# Antibody substitutions at the surface of a Bartonella MarR regulator

The target was a MarR-family DNA-binding transcriptional regulator from Bartonella, or possibly one domain of it. The site addressed by the antibody Fv spanned helices, strands and adjoining loops, and included several lysines and arginines.

Target sequence: MKQEDEKPDELQNPIGSLFGYRLRRISADDMAYLGRSLTTLDISTVAASVLMMIHANHGATQSEVGHCLGIKRANMAPITTHLEEKGWIKKTPLNGRSCGLEVTDAGNSLCTRILLEMKKTDAMILRNLTDEEKRIFDQLINKIIH

Starting Fv: VH: QVQLQESGPGLVKPSETLSLTCTVSGFSITRYYWHWVRQAPGKGLEWLGVIFWDGDTEYNTPFTSRLTISVDTSKNQFSLKLSSVTAADTAVYYCARSEDSELDHWGQGTLVTVSS VL: EIVLTQSPDFQSVTPKEKVTITCRASQSVYSNLHWYQQKPDQSPKLLIKHASTLESGIPSRFSGSGSGTDFTLTINSLEAEDAATYYCQQGYSSPDTFGQGTKLEIK

Co-folded model of the target and the binder:
Amino acid sequence: MKQEDEKPDELQNPIGSLFGYRLRRISADDMAYLGRSLTTLDISTVAASVLMMIHANHGATQSEVGHCLGIKRANMAPITTHLEEKGWIKKTPLNGRSCGLEVTDAGNSLCTRILLEMKKTDAMILRNLTDEEKRIFDQLINKIIH
Amino acid sequence: QVQLQESGPGLVKPSETLSLTCTVSGFSITRYYWHWVRQAPGKGLEWLGVIFWDGDTEYNTPFTSRLTISVDTSKNQFSLKLSSVTAADTAVYYCARSEDSELDHWGQGTLVTVSS
Amino acid sequence: EIVLTQSPDFQSVTPKEKVTITCRASQSVYSNLHWYQQKPDQSPKLLIKHASTLESGIPSRFSGSGSGTDFTLTINSLEAEDAATYYCQQGYSSPDTFGQGTKLEIK
């Protein structure tokens, strides 16, 4: 007689209802999807975020970009160095600052493609939400961050 | 004009805690990386650590157990505490600023002597 | 940790001569190498940032070159006030490190 198996090896997840756990899971899925999409552009998700920030904020400094994105100092120098070596950004003295960051023409073209991939990723992650639910979700995220 | 000024006791006894404050004027502390660098008499420059205004720190490896860097944004200051000092900690201590890693502004330095 | 090795440790030079000081990194720092001047009883002063960019207010006789592991500071026509100790520094990889210094004296 075949016993109707319980789902063997199903583990109890004691943290599964915690917001912190669920936020980490959503973030991991977003990063995984976006990372695969950006592989064809030869850029990591973190580097793409930094490049997009510089694109929108002509002449921003490395410390300003890192602060806005929550990226630690130790990680910012390798990222901006990589973007510069790729020819996507350059460092220039702008607006009375000692060193500002700006996107090159090649970097600007890449930003257009990155934005498209980011929008595709958002659509994928939010695919099960209605437009109303997306609006509410945006409001709730803003309250948590700010 | 951005200015950095170190302050604190010039004499500290062995085994005690060296405590220094850097006062930043002419600019908000909330925009940059803030460093401590020291120089023993007749010796070269030694980087101690850095703090970002949000409290995130990096310490040079030999100092990770003894060094604390902190920031007080309400006073526009950042501070250094070095515990369990010895004569080897006698040095001129500088505070400095960077946008990424280049130290473009320095305090005038303060000599701290560790002596019984 | 990235070790920076300067050469020479000491140099005695005649005014108007060209001076070169080298800095070698134990691993690539790309262009993340900075040069400082320290006169006796003074704080260090930034001269060259990012290997080759002259800091505002620094005389044009100072220049920097190099990338990766090998860097050079050049003083094209030495003046008496250039007698000082010179340091290279990297902050590409934590911990930040300095070279051991190069002392220039005027003959």

All structures and binding effects described here were computed, and none was measured. Antibody residues carry the prefix H: (heavy) or L: (light), target residues carry none, and numbering is sequential along each chain. Each variant was built on and compared with the reference, the best design up to that point.

## The CDR3 loops and CDR-L2

H:E99Y replaced a CDR-H3 glutamate that lay against Thr61, shared a main-chain hydrogen bond with Ser63, and hydrogen-bonded to Ser98 and the Cys99 backbone. The substitution was predicted to destabilize the complex severely. The variant could not be placed reliably on the target, but a bulky, neutral ring was probably a poor substitute for a carboxylate among these polar groups.

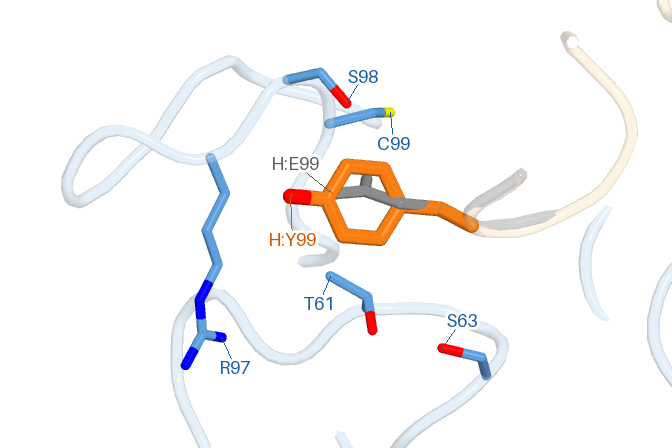
H:E99Y is overlaid on the reference pose near Thr61, Ser63, Arg97, Ser98 and Cys99, with the old side chain gray, the new one orange and target residues blue. Only one of the repeated predictions is pictured each time, with dashes for its possible hydrogen bonds; the description keeps to bonds found in a majority of the models.

In CDR-L3, L:D96N converted an aspartate that formed a salt bridge with Arg73 into its amide. This variant was expected to be a much weaker binder, and its binding mode was uncertain. Because asparagine nearly matches aspartate in shape, the lost charge was the likely cause.

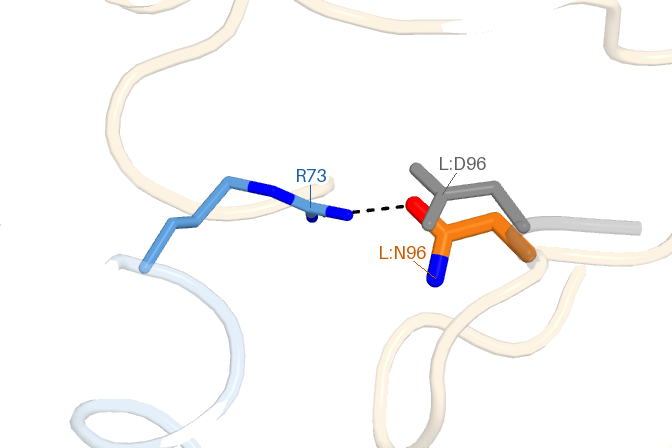
L:D96N is shown with target Arg73.

L:H50A removed a CDR-L2 imidazole that rested against Lys91. Predicted binding was essentially unchanged, and the reference was retained. The alanine made no persistent contact, H:Asp56 no longer packed against Lys72, and Ser98 lost its hydrogen bonds to H:Glu99 and L:Lys49, suggesting that these interactions contributed little overall.

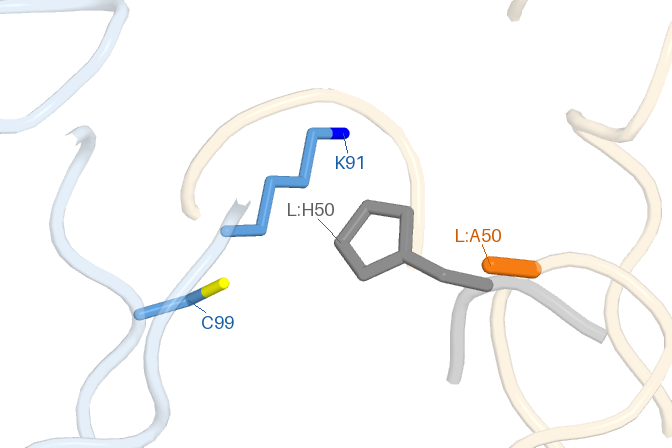
L:H50A is shown with target Lys91 and Cys99.

H:D104S altered a CDR-H3 aspartate that only grazed Ser98. It was predicted to weaken binding. No dependable model of the complex emerged, and so marginal a contact does not explain the result; the aspartate may have supported the loop's shape.

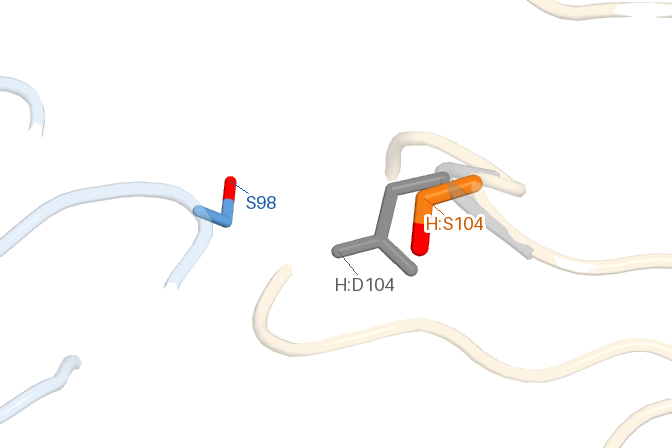
H:D104S is shown beside target Ser98.

## CDR-L1, CDR-H2 and CDR-H3

L:N32Q lengthened by one methylene a CDR-L1 side chain that hydrogen-bonded to Thr81. The change was expected to hurt binding. The new contacts could not be assigned, although the longer amide may have overshot its partner.

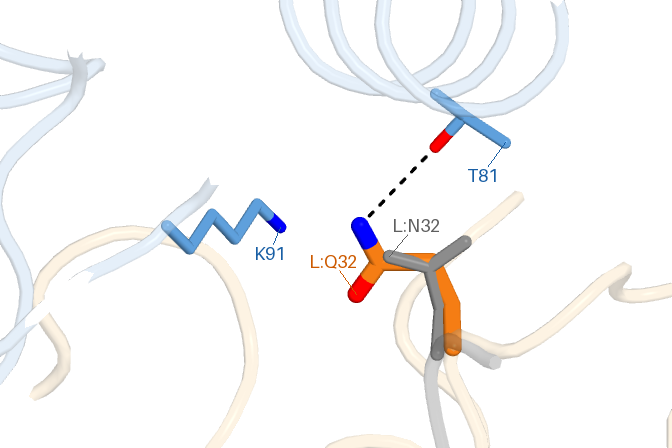
L:N32Q is shown with target Thr81 and Lys91.

H:D56P put proline in place of a CDR-H2 aspartate that lay along Lys72 and formed a salt bridge with it. A less stable complex was predicted, with no well-defined geometry. Either the missing charge or the backbone restriction imposed by proline could have been responsible.

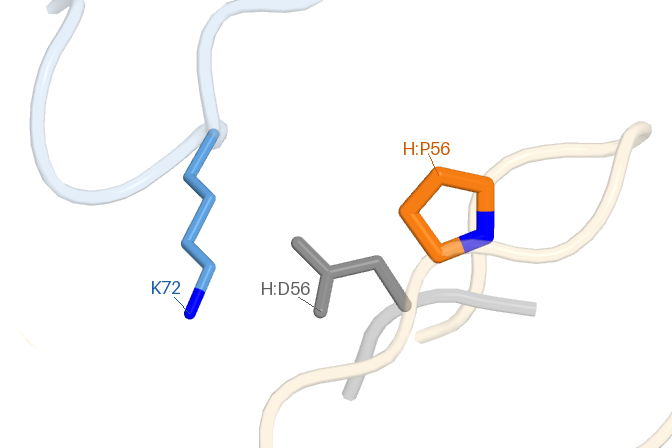
H:D56P is shown beside target Lys72.

H:E58Q neutralized a CDR-H2 glutamate that packed against Arg73 and Ala74, forming a salt bridge with the former and a hydrogen bond to the backbone of the latter. The variant was expected to be a weaker binder. Its placement was uncertain, but glutamine retains length and hydrogen-bonding capacity, which pointed to charge as the missing property.

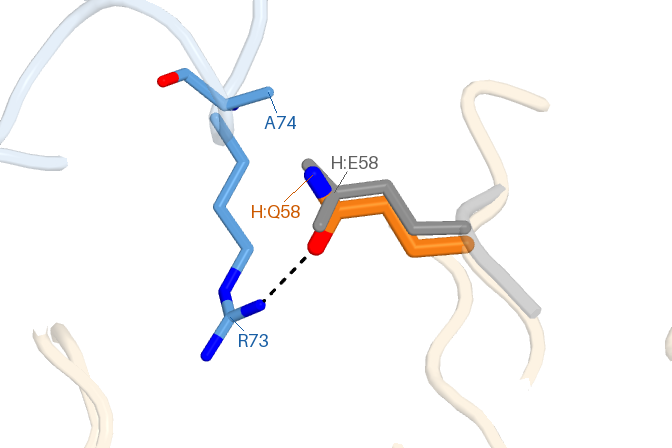
H:E58Q is shown with target Arg73 and Ala74.

H:S98G removed a CDR-H3 side chain that had no lasting contact with the target. It was expected neither to help nor to hurt, and was not kept. Glycine likewise made no stable contact. Hydrogen bonds from H:Arg31 to Ser63 and from H:Glu99 to Ser98 and Cys99 disappeared, apparently at little net cost.

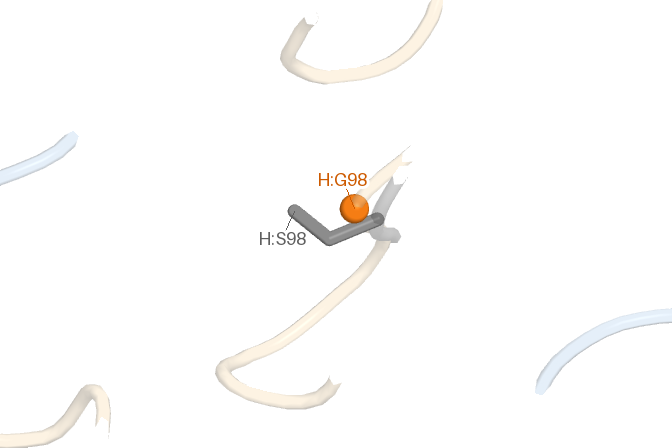
H:S98G is shown with no target residue near enough to draw.

L:N32L exchanged the asparagine hydrogen-bonded to Thr81 for a nonpolar residue of similar size. Binding was predicted to weaken, and no reliable pose was obtained. Together with the glutamine result, this suggested a need for both polarity and short reach.

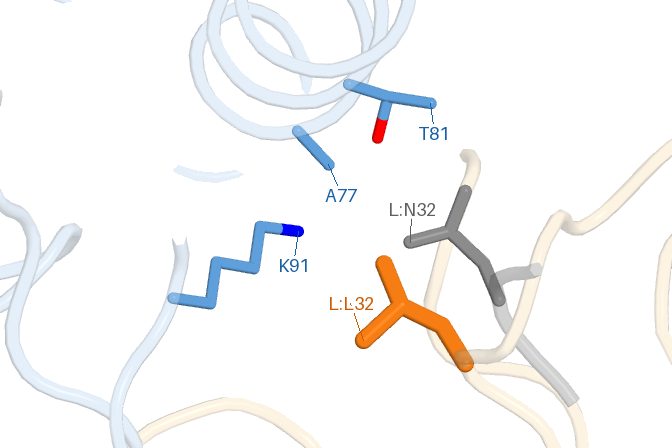
L:N32L is shown with target Ala77, Thr81 and Lys91.

H:E99Q made an amide of the glutamate that engaged Thr61, Ser63, Ser98 and Cys99. The substitution was predicted to weaken binding greatly, and the new contacts remained undetermined. Since glutamine and tyrosine both fared badly, loss of the carboxylate was a more plausible common cause than bulk.

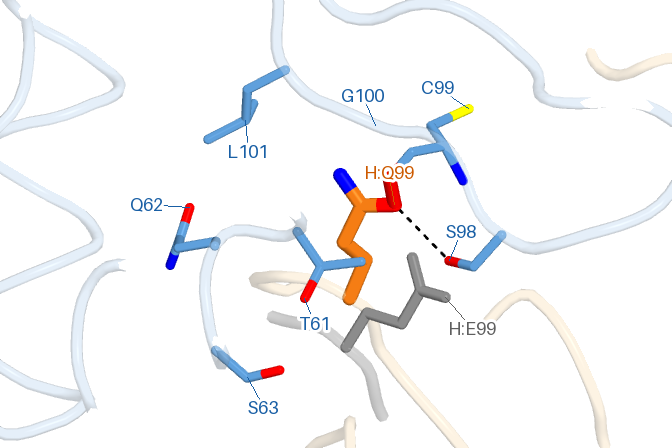
H:E99Q is shown among target residues including Thr61, Gln62, Ser63, Ser98 and Cys99.

## The region around Arg73

H:E58L placed a hydrocarbon side chain where glutamate had paired with Arg73 and hydrogen-bonded to the Ala74 backbone. This was predicted to destabilize the complex strongly. The bound arrangement was unresolved, but leucine gives up side-chain hydrogen bonding as well as charge, which may explain why it cost more than glutamine.

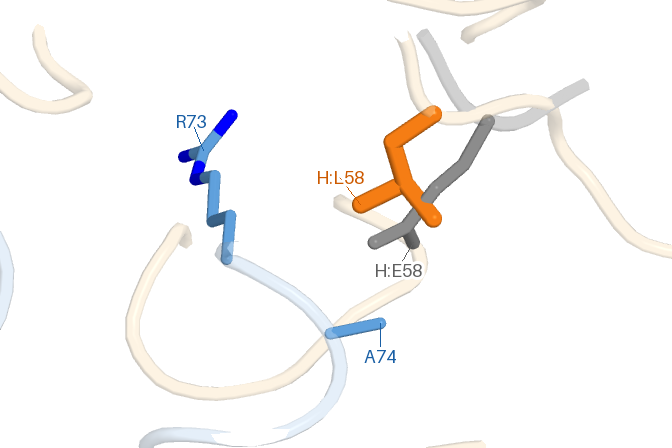
H:E58L is shown with target Arg73 and Ala74.

H:F52E introduced a carboxylate in place of a CDR-H2 phenyl ring that leaned on His67. The variant was expected to be a stronger binder and became the reference. H:Glu52 hydrogen-bonded to the Arg73 backbone and L:Tyr92 gained packing against Ala77, while H:Glu99 lost its hydrogen bond to Ser98. An acidic hydrogen-bond acceptor probably suited the basic Lys72–Arg73 segment better than an aromatic ring did.

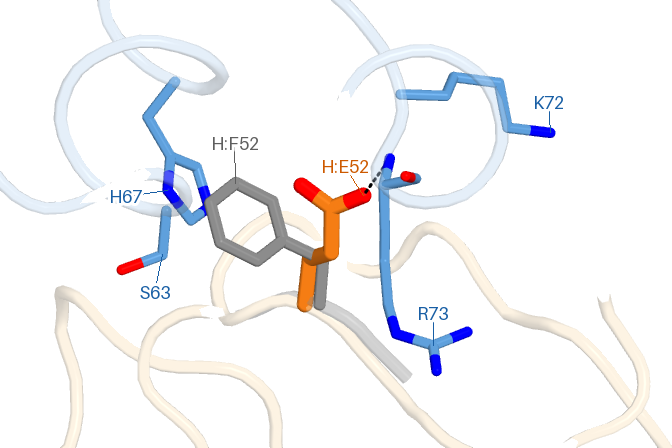
H:F52E is shown with target Ser63, His67, Lys72 and Arg73.

On that background, L:G91W added an indole at a CDR-L3 glycine in glancing contact with Arg73 and Ala77. It was expected to hurt binding and was not carried forward. The tryptophan packed against Arg73 and hydrogen-bonded to it through its own backbone. However, Arg73 lost its packing with H:Val50 and its hydrogen bond to H:Glu52, and the hydrogen bond between H:Trp53 and His67 was also lost. The large ring seemed to gain its contacts at the heavy chain's expense.

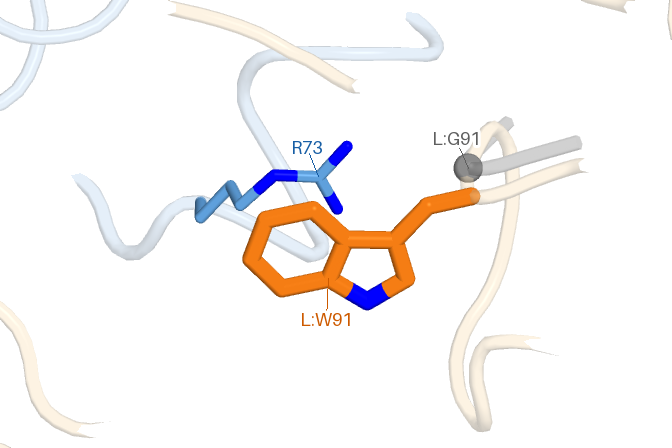
L:G91W is shown beside target Arg73.

## CDR-H1 and CDR-L2

H:Y32G removed the side chain of a CDR-H1 tyrosine that only brushed Ser63. It was predicted to strengthen binding greatly and joined H:F52E in the reference. Glycine remained just as marginal a partner for Ser63. Elsewhere, H:Asp54 gained a salt bridge with Lys72, L:His50 lost its packing against Lys91, and like charges drew close (H:Arg97 to target Arg97, and H:Glu99 to Glu64). These mixed changes do not readily explain so large a gain, though removing the ring may have let the heavy-chain loops settle differently.

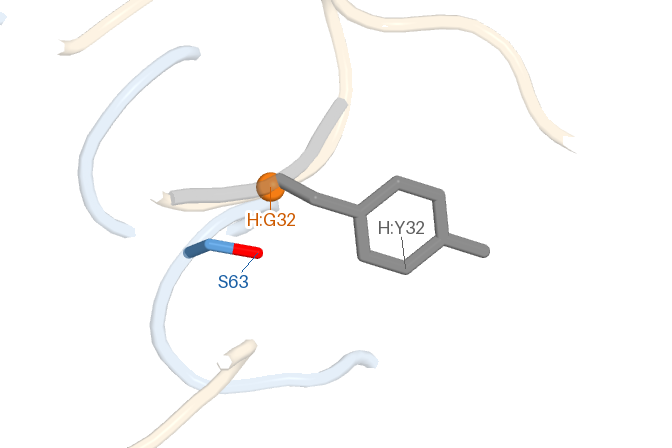
H:Y32G is shown beside target Ser63.

L:E55A truncated a CDR-L2 glutamate that lightly touched Gly96 and Arg97. The predicted stability of the complex stayed about the same, so the reference stood. Alanine had no persistent target contact, consistent with a peripheral position that contributed little.

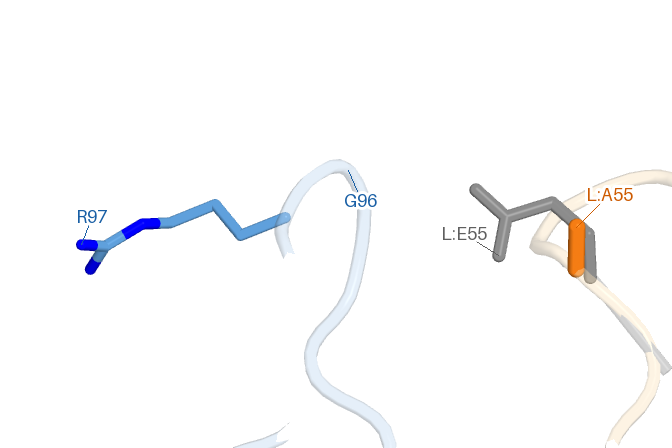
L:E55A is shown with target Gly96 and Arg97.

## The interface as a whole

The best design was H:Y32G+H:F52E, which was expected to be a much stronger binder than the starting Fv. Its interface was modelled with confidence.

Final Fv: VH: QVQLQESGPGLVKPSETLSLTCTVSGFSITRGYWHWVRQAPGKGLEWLGVIEWDGDTEYNTPFTSRLTISVDTSKNQFSLKLSSVTAADTAVYYCARSEDSELDHWGQGTLVTVSS VL: EIVLTQSPDFQSVTPKEKVTITCRASQSVYSNLHWYQQKPDQSPKLLIKHASTLESGIPSRFSGSGSGTDFTLTINSLEAEDAATYYCQQGYSSPDTFGQGTKLEIK

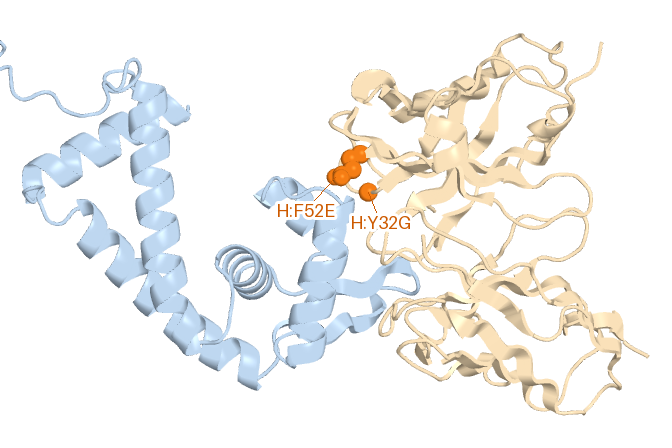
The final complex is shown with the target pale blue, the antibody pale orange and the substituted residues of H:Y32G+H:F52E as orange spheres.

The predictions favored an acidic antibody surface facing Lys72 and Arg73. H:Glu58 and L:Asp96 formed salt bridges with Arg73, H:Glu52 hydrogen-bonded to its backbone, and H:Asp54 and H:Asp56 engaged Lys72. They also favored glutamate at H:99, beside Thr61 and Ser63, a short polar amide at L:32 for Thr81, and aspartate over serine at H:104. Glycine was preferred to the aromatic alternative at both H:32 and L:91.

Aromatic packing came from H:Tyr33, H:Trp53, L:Tyr30 and L:Tyr92, and further salt bridges joined H:Arg31 to Glu64 and H:Asp100 to Lys91, although none of these positions was varied. L:His50, L:Glu55 and H:Ser98 tolerated truncation without benefit. The predictions argued most strongly against removing the carboxylates at H:58, H:99 and L:96, where even the matching amides fell short. They also disfavored proline at H:56, a longer or nonpolar side chain at L:32, and a bulky ring at L:91 beside Arg73.